Researcher: An asparagine in one of the target's loops meets several binder side chains at once. The target is the small oxygenase component of salicylate 5-hydroxylase from Pseudomonadota.

Target: MTTYRIDVEVRFEIEDLYAEYADVLDTEELERWPKLFVADAFYDVIPRENYERDMPLAIMRCESRAMMQDRVRAIRETLMFEPRFLRHLISSIRITANGSDEFDVTANYAVLETLSDEMTKVLNAGRYVDKLVREDGKLRFKQKRCVYDSSVVPNSLVYPI

Starting minibinder: GRKYEIAPDRIFKTKDGWVFYNLRGEYEENEDGTYDVDIKIFALDKDGEYELDEFSFIAKSPEDIVEKVVKIFEDEINS

Here is the predicted structure of the unmutated complex.
Amino acid sequence: MTTYRIDVEVRFEIEDLYAEYADVLDTEELERWPKLFVADAFYDVIPRENYERDMPLAIMRCESRAMMQDRVRAIRETLMFEPRFLRHLISSIRITANGSDEFDVTANYAVLETLSDEMTKVLNAGRYVDKLVREDGKLRFKQKRCVYDSSVVPNSLVYPI
Amino acid sequence: GRKYEIAPDRIFKTKDGWVFYNLRGEYEENEDGTYDVDIKIFALDKDGEYELDEFSFIAKSPEDIVEKVVKIFEDEINS
Repeated sequence: MTTYRIDVEVRFEIEDLYAEYADVLDTEELERWPKLFVADAFYDVIPRENYERDMPLAIMRCESRAMMQDRVRAIRETLMFEPRFLRHLISSIRITANGSDEFDVTANYAVLETLSDEMTKVLNAGRYVDKLVREDGKLRFKQKRCVYDSSVVPNSLVYPI
Repeated sequence: GRKYEIAPDRIFKTKDGWVFYNLRGEYEENEDGTYDVDIKIFALDKDGEYELDEFSFIAKSPEDIVEKVVKIFEDEINS
């Protein structure tokens, strides 16, 4: 059987989760971000080359929802206040079902950043390599790996991708 | 040889607020299979971004890179 045999309603549900993910981050409703994940979820933002070599060296790494909550508190209390607009563009979503309640998902992403009086630029771009699980009837991330393509990122990149 | 970025982070709450400690670096594989590794450690807090230190070393394998980078980073941020 192929990896594309999923219910159309499940596919829409997955696409809605990615739309919600983008909306949460783009509107800076950061307290909602950890709630998209299960309690023992894994999240990282990792250079493509380290991902390919299976080296656990990432610019962001959370090994639980609790660690994501700590990141949200740290961001809220730190001086990351320069006004800006973020725009997550997520596309090319590919889904593999691993039984009825687990899904491997890949997607392309680009995060655009616009500062006051400046042209829009690409902050970060790459691929999501994710695992979704159904928890209490609702899809949540068990894993999200933001595998980015650039060889250089700003040291101040601390906001979730 | 090729260059690869190495980038662990840590977040700590201090008496003056939260601090993000970030590491950035490159590694390049040599002909003999060893790696030249160069890293810099930064702190980011409410007052700005600061380079704390930098290190260079040779590693024997990708696993050795990880072990040494993690140890250096932890020693730096705990000192």

Modeller: That is the target's N155. Every structure and binding effect we discuss is computed, not measured.

Researcher: Does the binder mutation D9E leave predicted binding unchanged?

Modeller: Yes, essentially. Either acid on this first strand forms a salt bridge with the target's R71, so the extra length seems tolerated. The starting design remains the incumbent, our best so far.

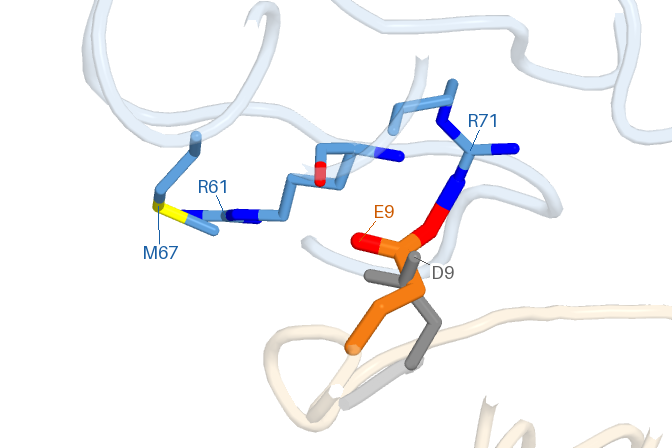
D9E near target R61, M67 and R71, with the old side chain gray, the new orange and target residues blue. Dashes in these pictures mark polar contacts in a single prediction; the text goes by what most predictions agree on, which may be fewer bonds.

Researcher: Any binding penalty from Y4N, W18E and V66L?

Modeller: Yes, a predicted penalty, with no reliable pose. In the incumbent, Y4 grazes target N50, V66 rests against target P56 and L57, and W18 lies across target R73, A74 and E77, hydrogen-bonding to E77. Replacing that ring with an acid beside another acid is suspect, but the mutations aren't separated.

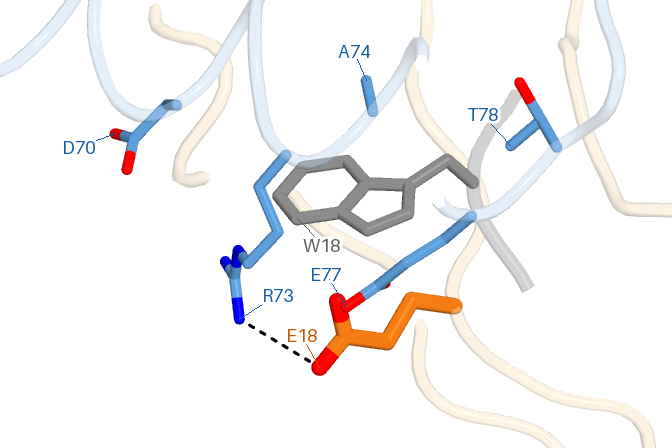
W18E near target R73, A74 and E77.

Researcher: Is the Y35E, D45E and E49D variant an improvement over the incumbent?

Modeller: No, a predicted step backward, and its placement is uncertain. Y35 and D45 have little contact to lose, while the binder's E49 hydrogen-bonds to target N155. A shorter aspartate might fall short.

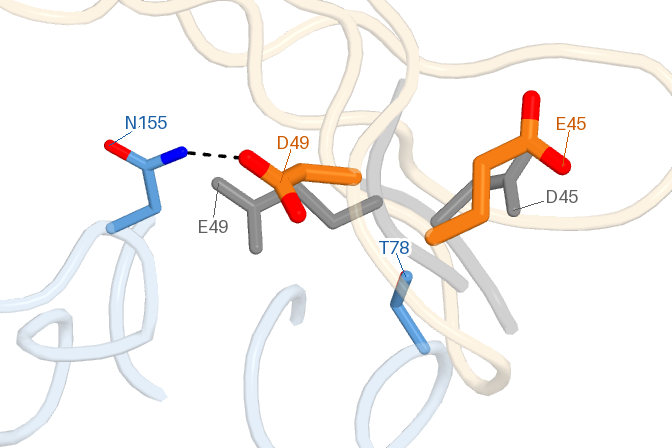
E49D and D45E near target T78 and N155.

Researcher: Would E5R, A7R and F20Y likely compromise the binder's hold?

Modeller: Yes, the predicted hold weakens, and no dependable pose emerges. E5's backbone normally bonds to target N50, A7 meets target I59, and F20 nestles among target A74, I75, T78 and V158. A charge or hydroxyl may suit those last two, largely nonpolar, spots poorly.

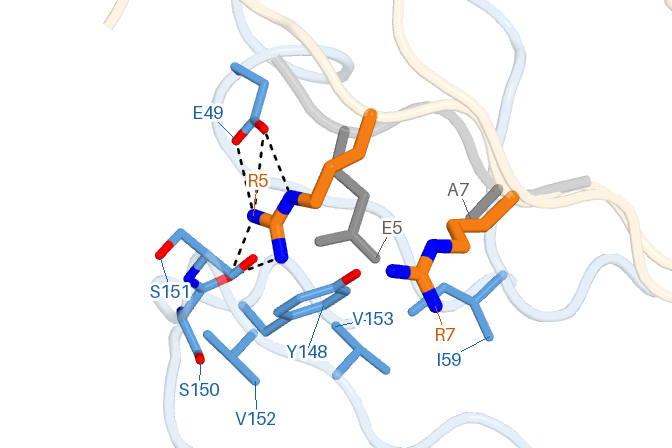
E5R and A7R near target E49, I59 and Y148.

Researcher: Say whether Y4S, R24H and F42A raise binding.

Modeller: They don't; predicted binding is flat. S4 gains a hydrogen bond to target E49. H24 bonds to target N155, replacing arginine's contacts with target I59 and the P154 backbone, while A42 largely leaves N155. Gains may offset losses.

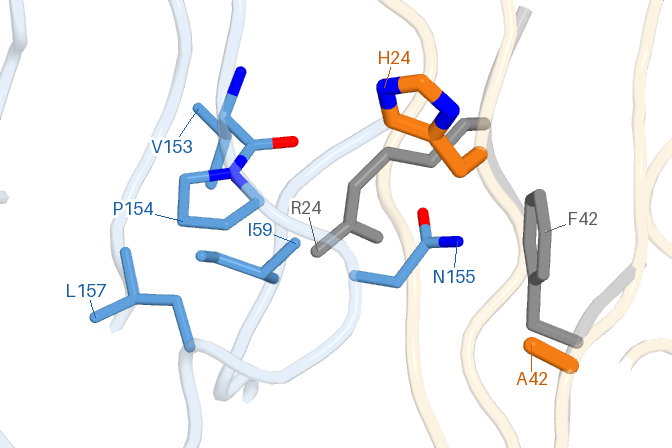
R24H and F42A near target I59, P154 and N155.

Researcher: Will E5D let the binder engage the target more strongly?

Modeller: No, about as strongly in the prediction. This loop residue trades its backbone bond with target N50 for a bond to the target's V153 backbone, apparently an even exchange.

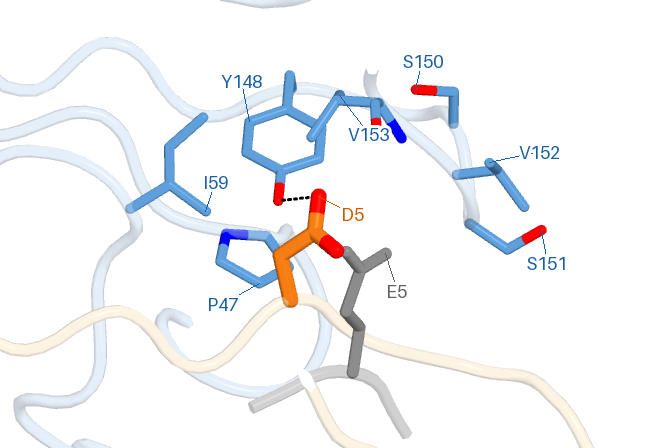
E5D near target Y148, S151 and V153.

Researcher: Do K3R, E5R and E29D leave binding unchanged?

Modeller: Yes, as modelled. R3 reaches target S151, R5 only brushes target N50, and D29 loses the salt bridge to target R53. That bridge looks dispensable, and E5R is tolerable in this company.

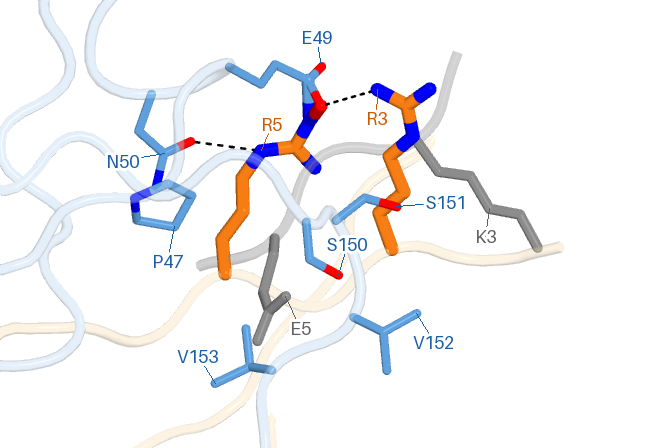
E5R and K3R near target E49, N50 and S151.

Researcher: Any binding penalty from E5N?

Modeller: None predicted, and no bonus either. N5 gives up the backbone bond and merely skims target N50 and L57. Position 5 seems indifferent to charge.

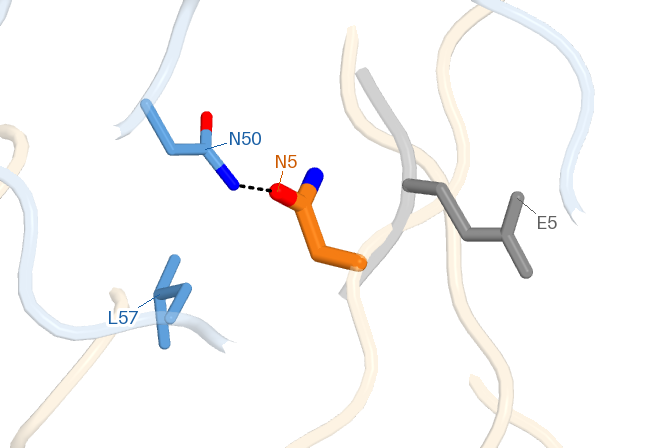
E5N near target N50 and L57.

Researcher: Is the N22P variant an improvement over the incumbent?

Modeller: No, it's predicted to be on par. Proline removes a hydrogen bond to the target's N155 backbone and could strain the second strand. The contacts don't explain the tolerance.

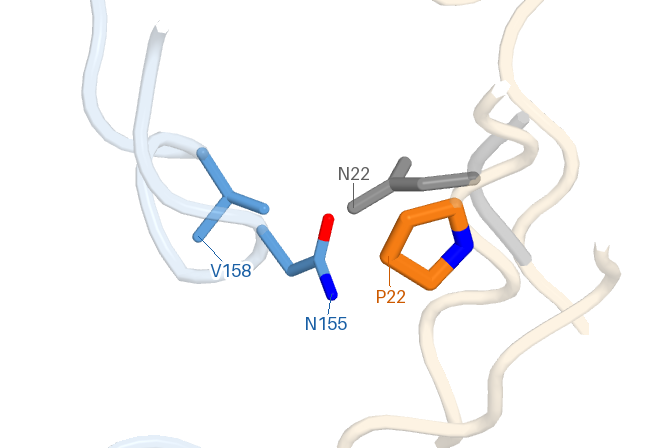
N22P near target N155 and V158.

Researcher: Would R24P, L44R and I65Y likely compromise the hold?

Modeller: Yes, severely in the prediction, leaving no trustworthy pose. Proline cannot make R24's bond to the target's P154 backbone. L44, against target M80 and S156, becomes charged, and I65, against target L57, becomes bulkier. Any of these could disturb the fit or the fold.

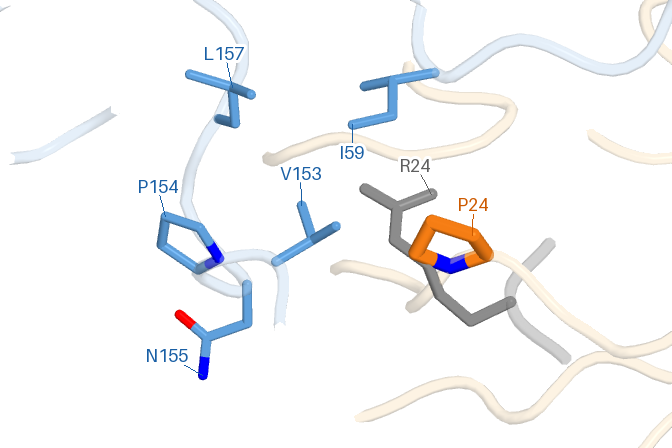
R24P near target I59, P154 and N155.

Researcher: Say whether R24K, D45T and I65E raise binding.

Modeller: They don't; they lower predicted binding, and the pose is unresolved. Lysine keeps R24's charge and D45 has no steady contact, so I suspect the acid replacing I65 beside the target's greasy L57. That remains an inference.

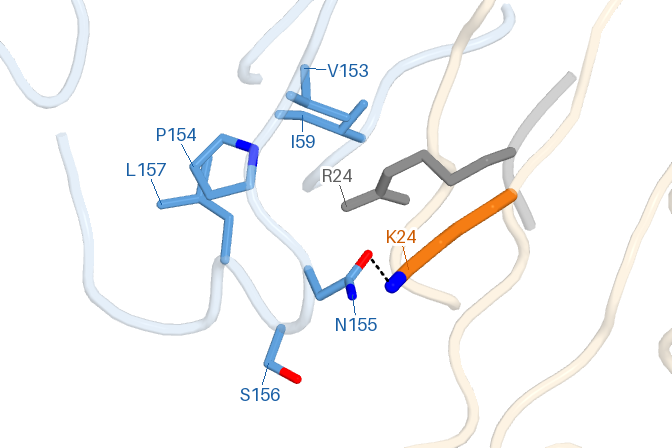
R24K near target I59, P154 and N155.

Researcher: Will P8D let the binder engage the target more strongly?

Modeller: Yes, far more strongly by prediction, and it becomes the incumbent. Proline grazes target A58, and aspartate only lightly touches target L57, A58 and I59. Elsewhere, E5 gains target Y148 and S151, while I6, A7 and R24 lose some packing. These contacts hardly explain so large a gain. Removing proline may free the first strand to lie better along the target.

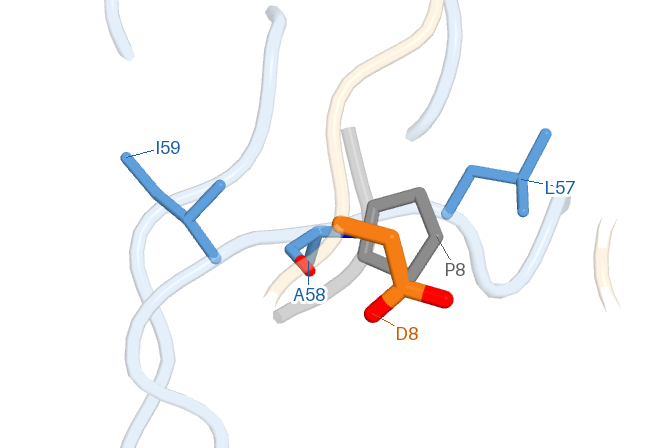
P8D near target L57, A58 and I59.

Researcher: Does P62F leave binding unchanged?

Modeller: Yes, the prediction stays level, so it isn't kept. This helix position swaps contact with target M55 for R53, apparently gaining nothing from the larger ring.

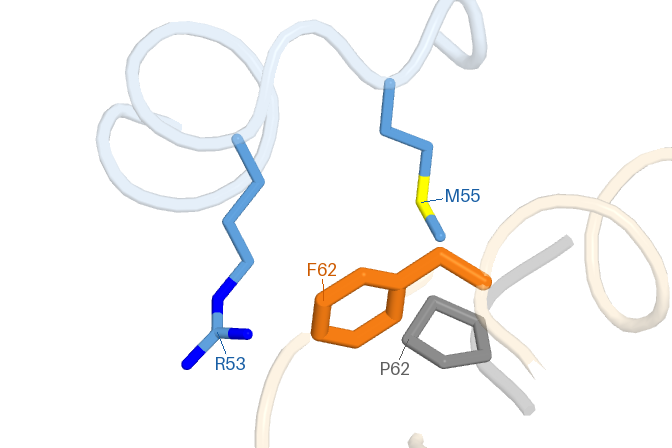
P62F near target R53 and M55.

Researcher: Any binding penalty from I11M?

Modeller: None expected, and no bonus, so I11 stays. Methionine keeps target D70 and R71 and adds A74, while W18 loses target R73. Either hydrophobic side chain seems adequate.

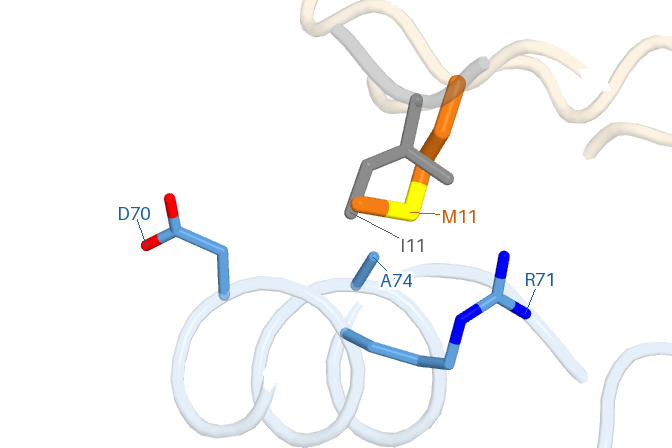
I11M near target D70, R71 and A74.

Researcher: Is the A7I, F42N and E74D variant an improvement over the incumbent?

Modeller: Yes, a predicted improvement, and all three carry forward. I7 keeps alanine's backbone pairing with target A58 and adds packing against target P47, A58 and I59. N42 mostly withdraws from target N155, and binder position 74 makes no steady contact either way. Isoleucine filling a nonpolar patch is plausible, though no variant isolates it.

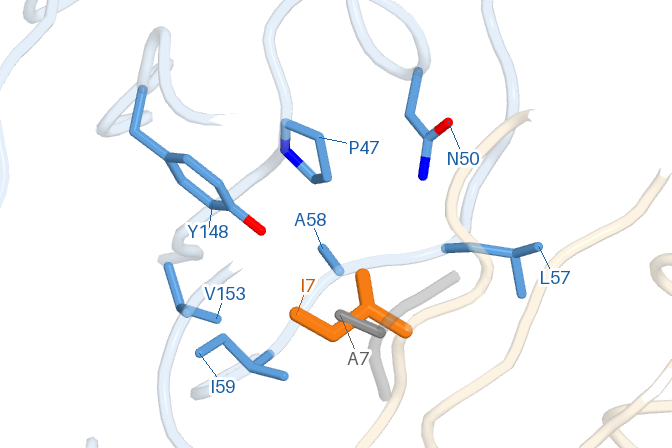
A7I near target P47, A58 and I59.

Researcher: Would Y4P likely compromise the hold?

Modeller: Unlikely; the predicted hold tightens, making this the incumbent. Tyrosine lies against target E49 and R53, proline against R53 and M55. The binder's R2 gains target E49 and the D149 backbone, although it nears the like-charged R48, and E5 and Y27 lose hydrogen bonds. Proline may stiffen the loop in a useful shape.

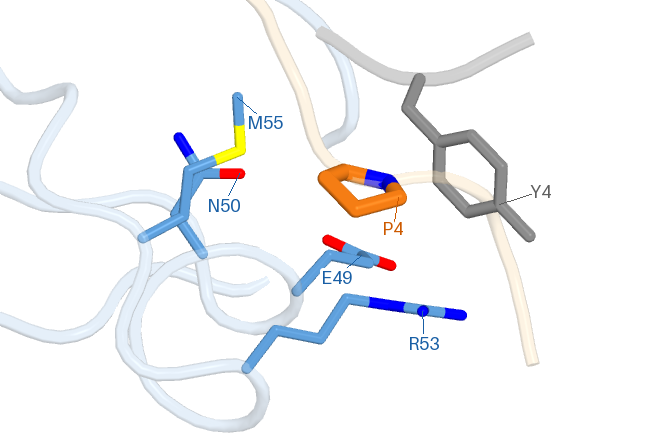
Y4P near target E49, R53 and M55.

Researcher: Which design is best overall?

Modeller: The one carrying Y4P, A7I, P8D, F42N and E74D. Its modelled interface is confident, and its predicted binding is far better than the start's.

Final design: GRKPEIIDDRIFKTKDGWVFYNLRGEYEENEDGTYDVDIKINALDKDGEYELDEFSFIAKSPEDIVEKVVKIFDDEINS

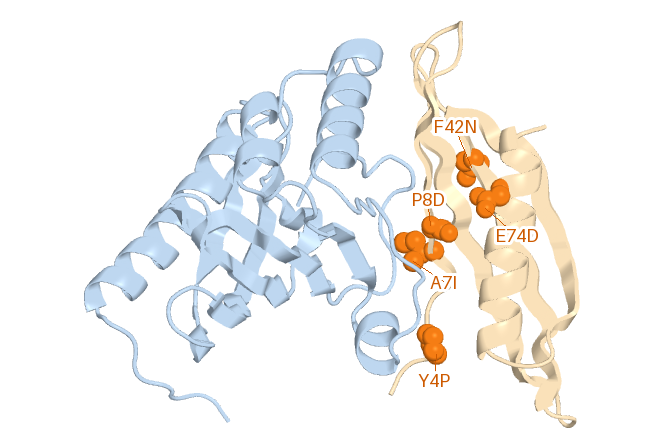
The final complex, with the target pale blue, the binder pale orange and side chains that differ from the start as orange spheres.

Researcher: What does this target want from a binder?

Modeller: The predictions favor a first strand paired with the target's A58 backbone, with isoleucines at binder positions 6 and 7 covering target P47, L57 and I59. They prefer aspartate to proline at 8, but proline in the loop at 4. Either acid at 9 serves target R71.

The favored design keeps aromatic W18 and F20 against the target helix around A74, and hydrophobic residues at 11, 44, 65 and 66. The binder's N22, R24 and E49 hydrogen-bond to target P154 and N155, though 22 and 24 accept some substitutions, as do 5, 42 and 62.

The predictions argue against charges at 7, 18, 44 or 65, and against proline at 24, with the caveat that each appears only alongside other mutations.